The surface this nanobody covers on its target, a DUF3022 domain-containing protein from Trinickia, is assembled from helices, strands and the loops beside them. It offers aromatic and aliphatic side chains to pack against, a few charges, and backbone groups available for hydrogen bonding.

Target: MTAALDVRPSVVEIEHALSKSFPYPSTAITHVTDSRGVVTIRVSWVASAATMSILDSRCALNLVFEPEATARYAALRGADRLRAREGLRTLAEDEVRAHLPTGDSDLTECNLTVGVRASTIDEAVRGRA

Starting nanobody: EVQLAESGGGLVEPGGSLRLSCAASGRISGINQVGWGRQAPGKQRELVATILFPFLTNYVDSVKGRFTISRDNAKNTVYLQMNSLKPEDTAVYYCNALVQVGSDRYEHSWGQGTQVTVSS

Folding the sequences together gives this model.
């Protein structure tokens, strides 16, 4: 008997956590799952630089979950599961804070990608020290 | 439509401080980015401070370390704390919001402005 793990509830929980930092409806949060079970959660928005001369940038943060990472999250329970999704929200904030290009008229898009591995889930459970 | 109302401007000596406030009302659920712009005499309006999401702020170099933008979502209010003011900070200051007005369409909304004058 081979059972495919249904990760849809886990993805929805993580998207909901992300929405606390990236508010709907001004920010779109979507996901796709490829044939290998890799889930990509994409958070997208529009931003302007701190000058009137700079065009709006269309930006996205992509969280790319290896199947093992999604399965690791799905196996968590109770407080650990909550800490994991809150830790992933913090990871997303930190990535945007550290790497988002500030406005520049020669940028048409800004895209950030973070790989989420099983170890990433474990780190999120432990929180930041 | 988002409505923005500024307050807190005035006359201040060099080195002094002011705190500007901006009350937002109307359709505020679509606000993704808020900011403060300014327009000095004879110059174009420029955004000088923005806050994108509660955790992300940006400033033009001329005000870094002196100005702090903040947002109180419970009051739908945006603040600009201006310290160590210089004569070149003299301008009309405008609150700004980047607002979603369609499925893939964003527009800036501006307040009416508040005068800040830095003079001895």
């Amino acid at each position: 008997m081979t059972a495919a793990l249904d990760v849809r509830p886990s993805v929805v929980e993580i998207e909901h956590a992300l929405s606390k930092s990236f508010p709907y409806p001004s920010t779109a949060i979507t996901h796709v799952t490829d044939s290998r079970g890799v889930v990509t959660i994409r958070v997208s928005w529009v931003a302007s630089a701190a000058t009137m001369s700079i065009l709006d940038s269309r930006c996205a943060l992509n969280l790319v979950f290896e199947p093992e990472a999604t399965a690791r999250y799905a196996a968590l329970r109770g407080a650990d599961r909550l800490r994991a999704r809150e830790g992933l929200r913090t990871l997303a904030e930190d990535e945007v804070r550290a790497h988002l290009p500030t406005g520049d008229s020669d940028l048409t898009e800004c895209n950030l990608t973070v790989g989420v591995r099983a170890s990433t889930i474990d780190e999120a459970v432990r929180g930041r020290a | 439509e988002v409505q923005l109302a500024e307050s807190g401007g005035g006359l201040v000596e060099p080195g002094g401080s002011l705190r500007l406030s901006c009350a937002a009302s109307g359709r505020i659920s679509g606000i993704n980015q808020v900011g403060w712009g300014r327009q000095a005499p004879g110059k174009q309006r420029e955004l000088v401070a923005t806050i994108l999401f509660p955790f992300l702020t940006n400033y033009v170099d001329s005000v870094k370390g002196r100005f702090t933008i903040s947002r109180d979502n419970a009051k739908n209010t945006v603040y600009l704390q201006m310290n160590s003011l210089k004569p070149e900070d003299t301008a009309v200051y405008y609150c700004n919001a980047l607002v979603q007005v369609g499925s893939d369409r964003y527009e800036h909304s501006w307040g009416q402005g508040t005068q800040v004058t830095v003079s001895s």

Numbering runs sequentially along each chain, with no antibody scheme. At the outset, the binder's CDR2 lays F53 and F55 against a patch around target F22, CDR1 reaches target S26 and V46, and D104 in CDR3 forms a salt bridge with target R58. All structures and outcomes here come from computer modelling, and none from an assay. Each variant is built on, and compared with, the best design so far, called the working design.

Are S29G and F53S together positive, negative or null for affinity?

Prediction: Negative, most likely. Binder S29 only grazes target P25, whereas F53 rests against target F22, P23 and W45. The variant has no reliable placement, so its contacts cannot be read. Replacing a large ring with a small polar group probably gives up hydrophobic packing, though the flexible glycine may contribute too.

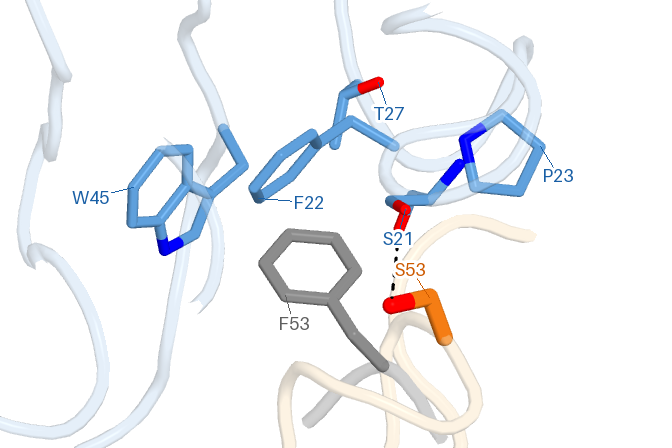
F53S beside target F22, P23 and W45, with the old side chain gray, the new one orange and target residues blue. These views use one predicted model apiece and draw its polar contacts as dashes; the description keeps to bonds found in a majority of the models.

After F55V, does binding to the target go down?

Prediction: Yes, sharply. Binder F55 lies against target S21, F22, E93, V96 and R97, and its backbone hydrogen-bonds to R97. With valine, the model finds no convincing complex. Valine is also hydrophobic, so the likely problem is that it is too short to span this patch.

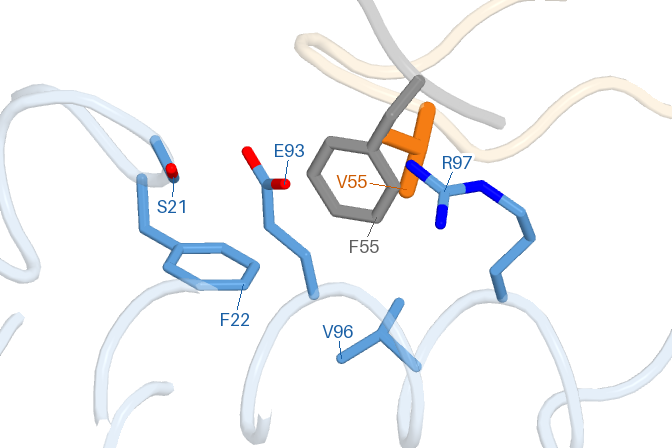
F55V with target S21, F22, E93, V96 and R97.

Would I regret ordering I31F, N32R and F55R together?

Prediction: Probably; binding gets much worse. Binder I31 brushes target S26, while N32 sits against S26 and hydrogen-bonds to the backbone of target V46. The variant's position is uncertain. Arginine at 55 might seem a partner for target E93, but it also brings charge near target F22, V96 and R97. Losing the ring again is a plausible cause, although the CDR1 changes could share the blame.

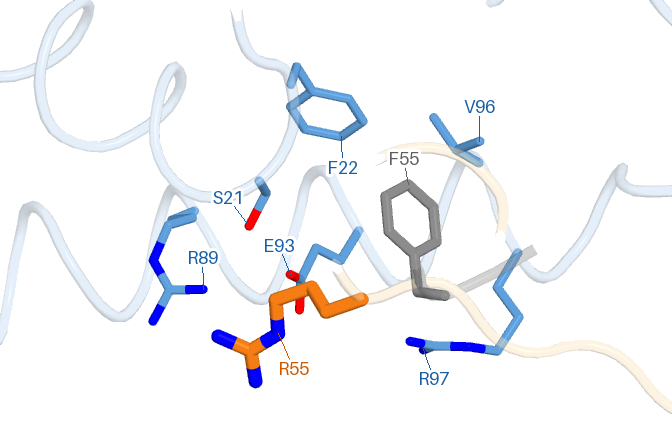
F55R with target F22, R89, E93, V96 and R97.

Would N58R, L98I and R105K disrupt binding?

Prediction: No, they enhance it. Binder N58 rests on target T102, whereas the longer arginine hydrogen-bonds to the backbone of target S48 and P101. Backbone carbonyls are natural partners for its hydrogen-bond donors. Binder I98 keeps leucine's contact with target A47 but loses V46, and position 105 has no lasting contact either way. Elsewhere, binder H108 trades its bond to target S48 for one to the backbone of target I54. The arginine offers an appealing explanation, but it is not isolated here. All three changes enter the working design.

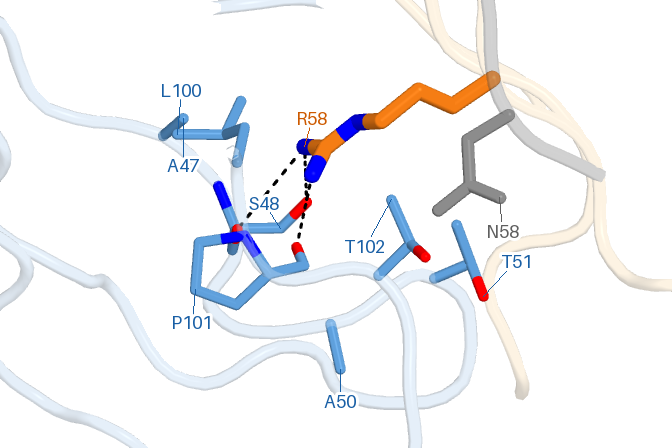
N58R with target S48, L100, P101 and T102.

Is binding gained or reduced with T50K, F53Y and R58E?

Prediction: Greatly reduced. Binder T50 has no stable contact at this stage, and F53 now nestles against target F22, T27 and W45. Tyrosine adds a hydroxyl to this largely nonpolar spot, while glutamate at binder 58 cannot donate the bonds that arginine makes. Either could hurt, as could the new lysine, and no dependable structure emerges to separate them.

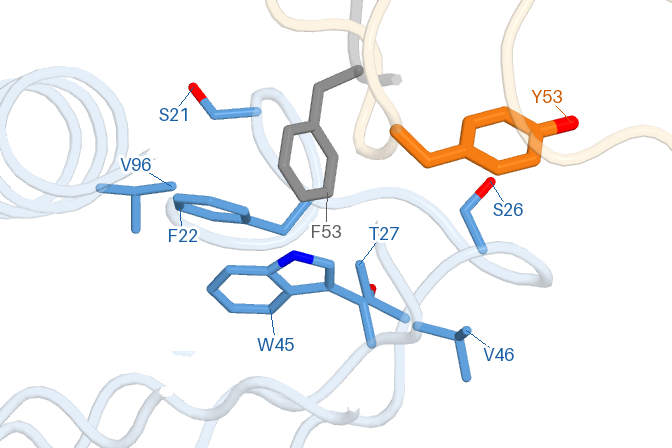
F53Y with target F22, T27 and W45.

How does F53I rate for affinity: positive, negative or null?

Prediction: Null, most likely. Isoleucine still packs against target F22 and W45, though it loses T27. The binder shifts: its Q33 exchanges hydrogen bonds with target S48 for one to the V46 backbone, and its L52 moves from target A47 to S48. In this setting, a sizeable aliphatic side chain can apparently stand in for the ring. The working design keeps F53.

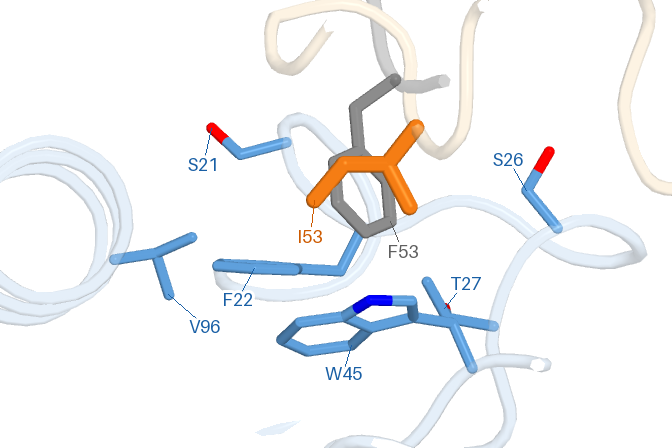
F53I with target F22, T27 and W45.

With S29Y and L56P, does binding drop?

Prediction: Yes, a long way. Both original binder residues make only glancing contact, S29 with target P25 and L56 with target V96 and L100. The variant cannot be placed with confidence, and those light contacts do not explain why. Proline may distort the backbone next to binder F55, or tyrosine may crowd CDR1.

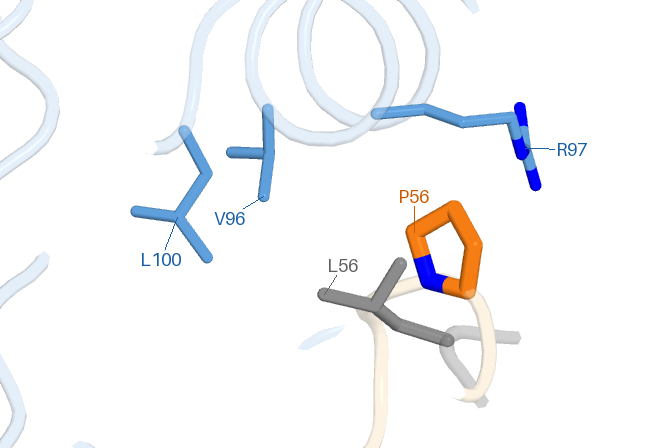
L56P, with the variant laid onto the earlier design's pose, near target V96, R97 and L100.

Is the pair P54T and Y106L something I'd regret ordering?

Prediction: No, it improves binding. Binder P54 packs against target S21 and P23. Threonine keeps the P23 contact and hydrogen-bonds to the backbone of target K20 and S21, at the end of a helix, where carbonyls often lack partners. Proline has no donor to offer them. Binder L106 retains tyrosine's contact with target V46 and adds S48.

The binder also resettles. Its R58 now bonds to the backbone of target L100 and P101 and rests on T102, its S103 backbone bonds to target R58, and its Q33 loses its bonds to target S48. Both changes are carried forward, with their separate contributions unknown.

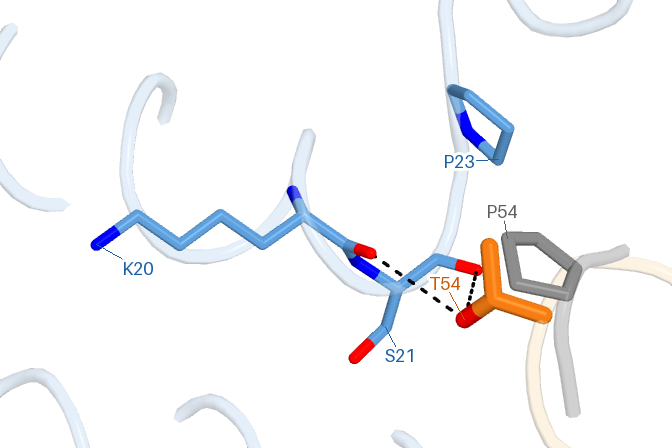
P54T with target K20, S21 and P23.

Would F53Y with Q100L disrupt binding?

Prediction: Yes, severely. Before the changes, binder F53 sits against target F22, T27 and W45, and binder Q100 against target V46. Afterwards there is no trustworthy arrangement to inspect. Tyrosine at 53 has now appeared in two poor variants, which suggests its hydroxyl is unwelcome, but each time it comes with other changes.

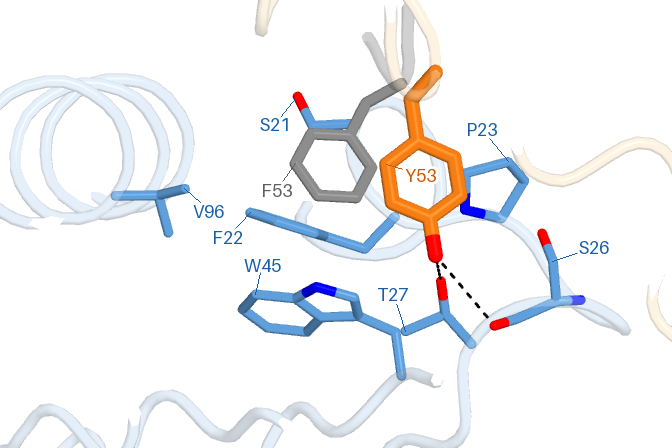
F53Y with target F22, P23, T27 and W45.

Does R58V in the binder gain or reduce binding?

Prediction: It reduces binding. Valine still touches target T102 but cannot hydrogen-bond to the backbone of L100 and P101. The bond from binder S103 to target R58 disappears too. Because this change is made alone, it gives direct support to arginine here, probably for its reach and its donors.

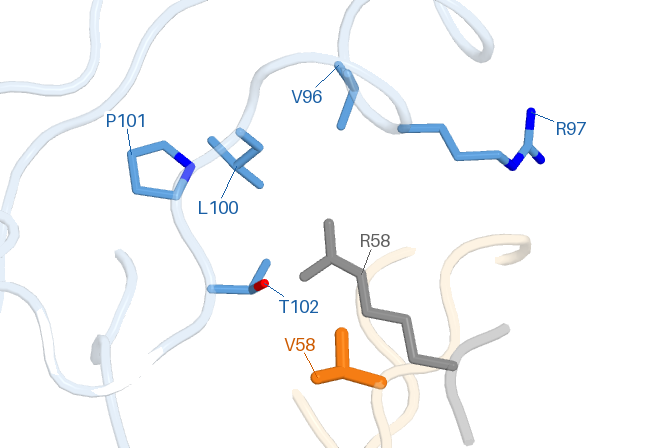
R58V with target L100, P101 and T102.

Should N32Q be rated positive, negative or null for affinity?

Prediction: Positive, most likely. Binder N32 still rests on target S26 but by now has lost its initial hydrogen bond to the V46 backbone. Glutamine keeps the packing and restores that bond. It carries the same amide on a chain one carbon longer, which seems to close the gap. Q32 joins the working design.

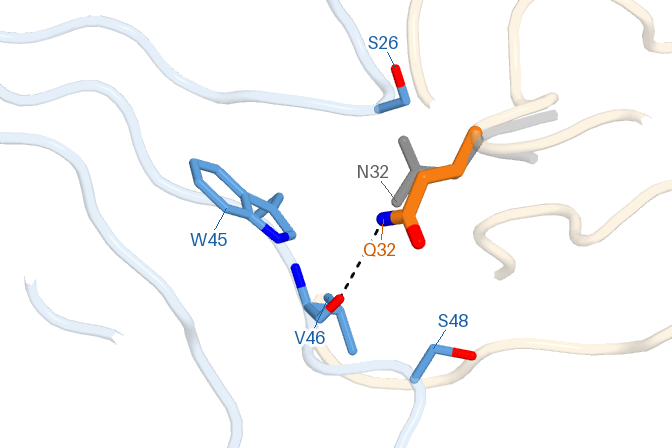
N32Q with target S26, W45 and V46.

After R58L, Q100H and D104I in the binder, is binding weaker?

Prediction: Yes, far weaker. Leucine cannot reproduce arginine's bonds to the target L100 and P101 backbone, and isoleucine cannot form the salt bridge from binder D104 to target R58. Binder Q100 only skims target P25, S26 and V46. The model settles on no clear complex, plausibly because polar anchors in both CDR2 and CDR3 vanish together.

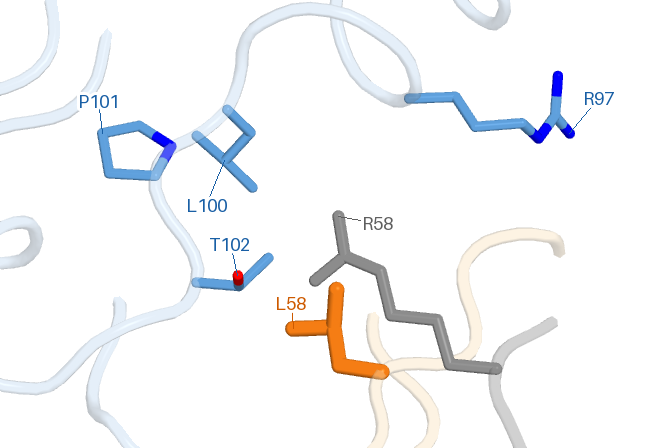
R58L with target L100, P101 and T102.

Would an order for F53I plus D104S be one to regret?

Prediction: Probably; binding gets much worse, and the variant's placement is unresolved. Isoleucine replaces the ring lying against target F22, T27 and W45, while serine removes the charge paired with target R58. Since F53I alone was tolerated earlier, suspicion falls on the lost salt bridge. The working design has changed since then, however, so isoleucine may no longer fit as well.

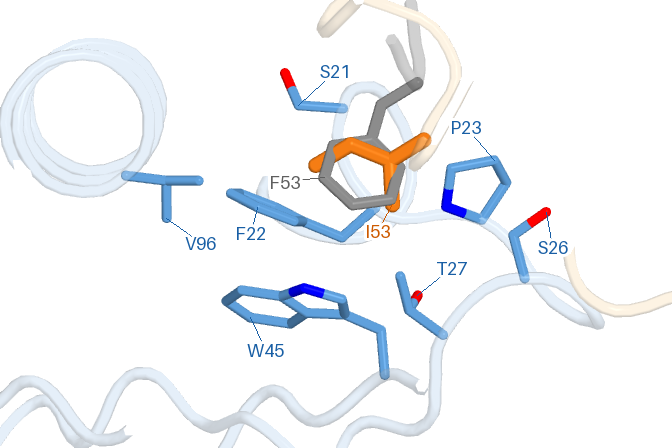
F53I with target F22, T27 and W45.

Do F53W and R58W in the binder disrupt binding?

Prediction: Yes, badly. Tryptophan at 53 may be too bulky for the space by target F22, T27 and W45. At 58, it is unlikely to reproduce arginine's bonds to the target L100 and P101 backbone. With no credible model of the bound variant, neither explanation can be singled out.

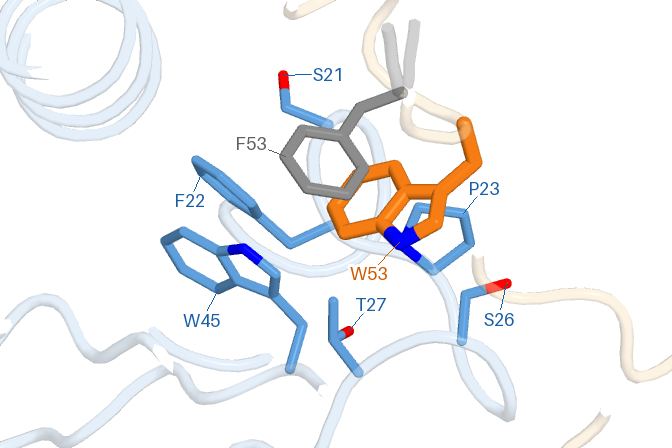
F53W with target F22, T27 and W45.

Is binding gained or reduced with S103Q?

Prediction: Neither; it is essentially unchanged. The backbone hydrogen bond from binder S103 to target R58 goes, and glutamine makes only faint contact with target V46. That bond therefore looks dispensable. The working design keeps serine.

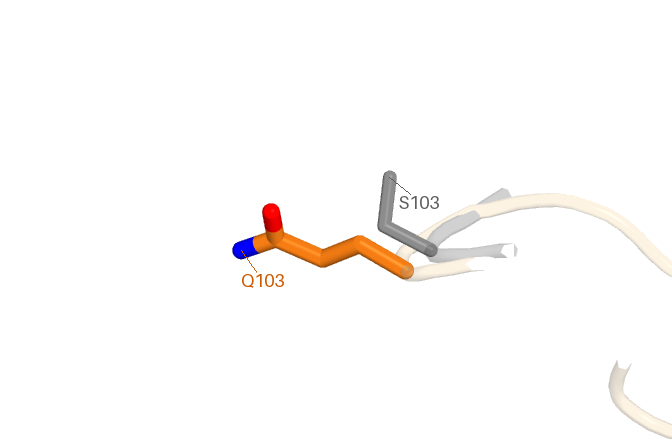
S103Q, with no target residue close enough to be drawn.

The best design overall is the one reached with N32Q, which also carries P54T, N58R, L98I, R105K and Y106L. It is predicted to bind much better than the starting nanobody, with moderate confidence in the modelled interface.

Final nanobody: EVQLAESGGGLVEPGGSLRLSCAASGRISGIQQVGWGRQAPGKQRELVATILFTFLTRYVDSVKGRFTISRDNAKNTVYLQMNSLKPEDTAVYYCNAIVQVGSDKLEHSWGQGTQVTVSS

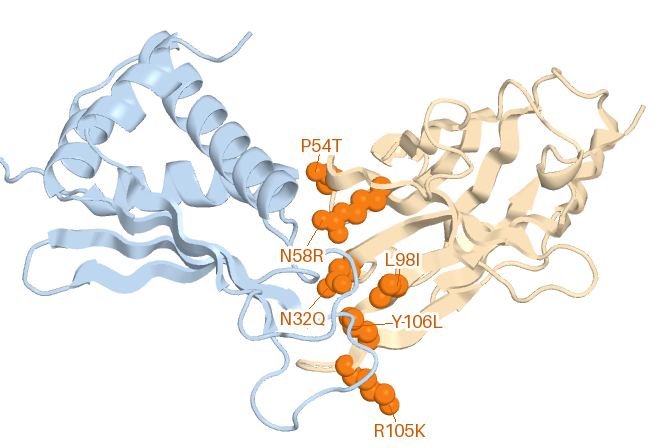
The whole final complex, with the target pale blue, the binder pale orange and side chains that differ from the start as orange spheres.

For this target, the predictions favor a hydrophobic CDR2 core surrounded by polar groups that reach the target's backbone. The core is phenylalanine at binder 55, against target S21, F22, E93 and V96, and phenylalanine at 53, against target F22, T27 and W45, where isoleucine serves in one setting. Around it, they favor arginine at binder 58 for the target L100 and P101 backbone and glutamine at 32 for the V46 backbone. Support is less direct for threonine at binder 54 by target K20 and S21, leucine at 106 on target V46 and S48, and aspartate at 104 opposite target R58.

The clearest things to avoid in these models are shrinking binder F55 or R58 to valine. Combinations that put serine, tyrosine or tryptophan at binder 53, arginine at 55 or proline at 56, or that remove the charge at 58 or 104, also fare poorly, though their accompanying changes may share responsibility.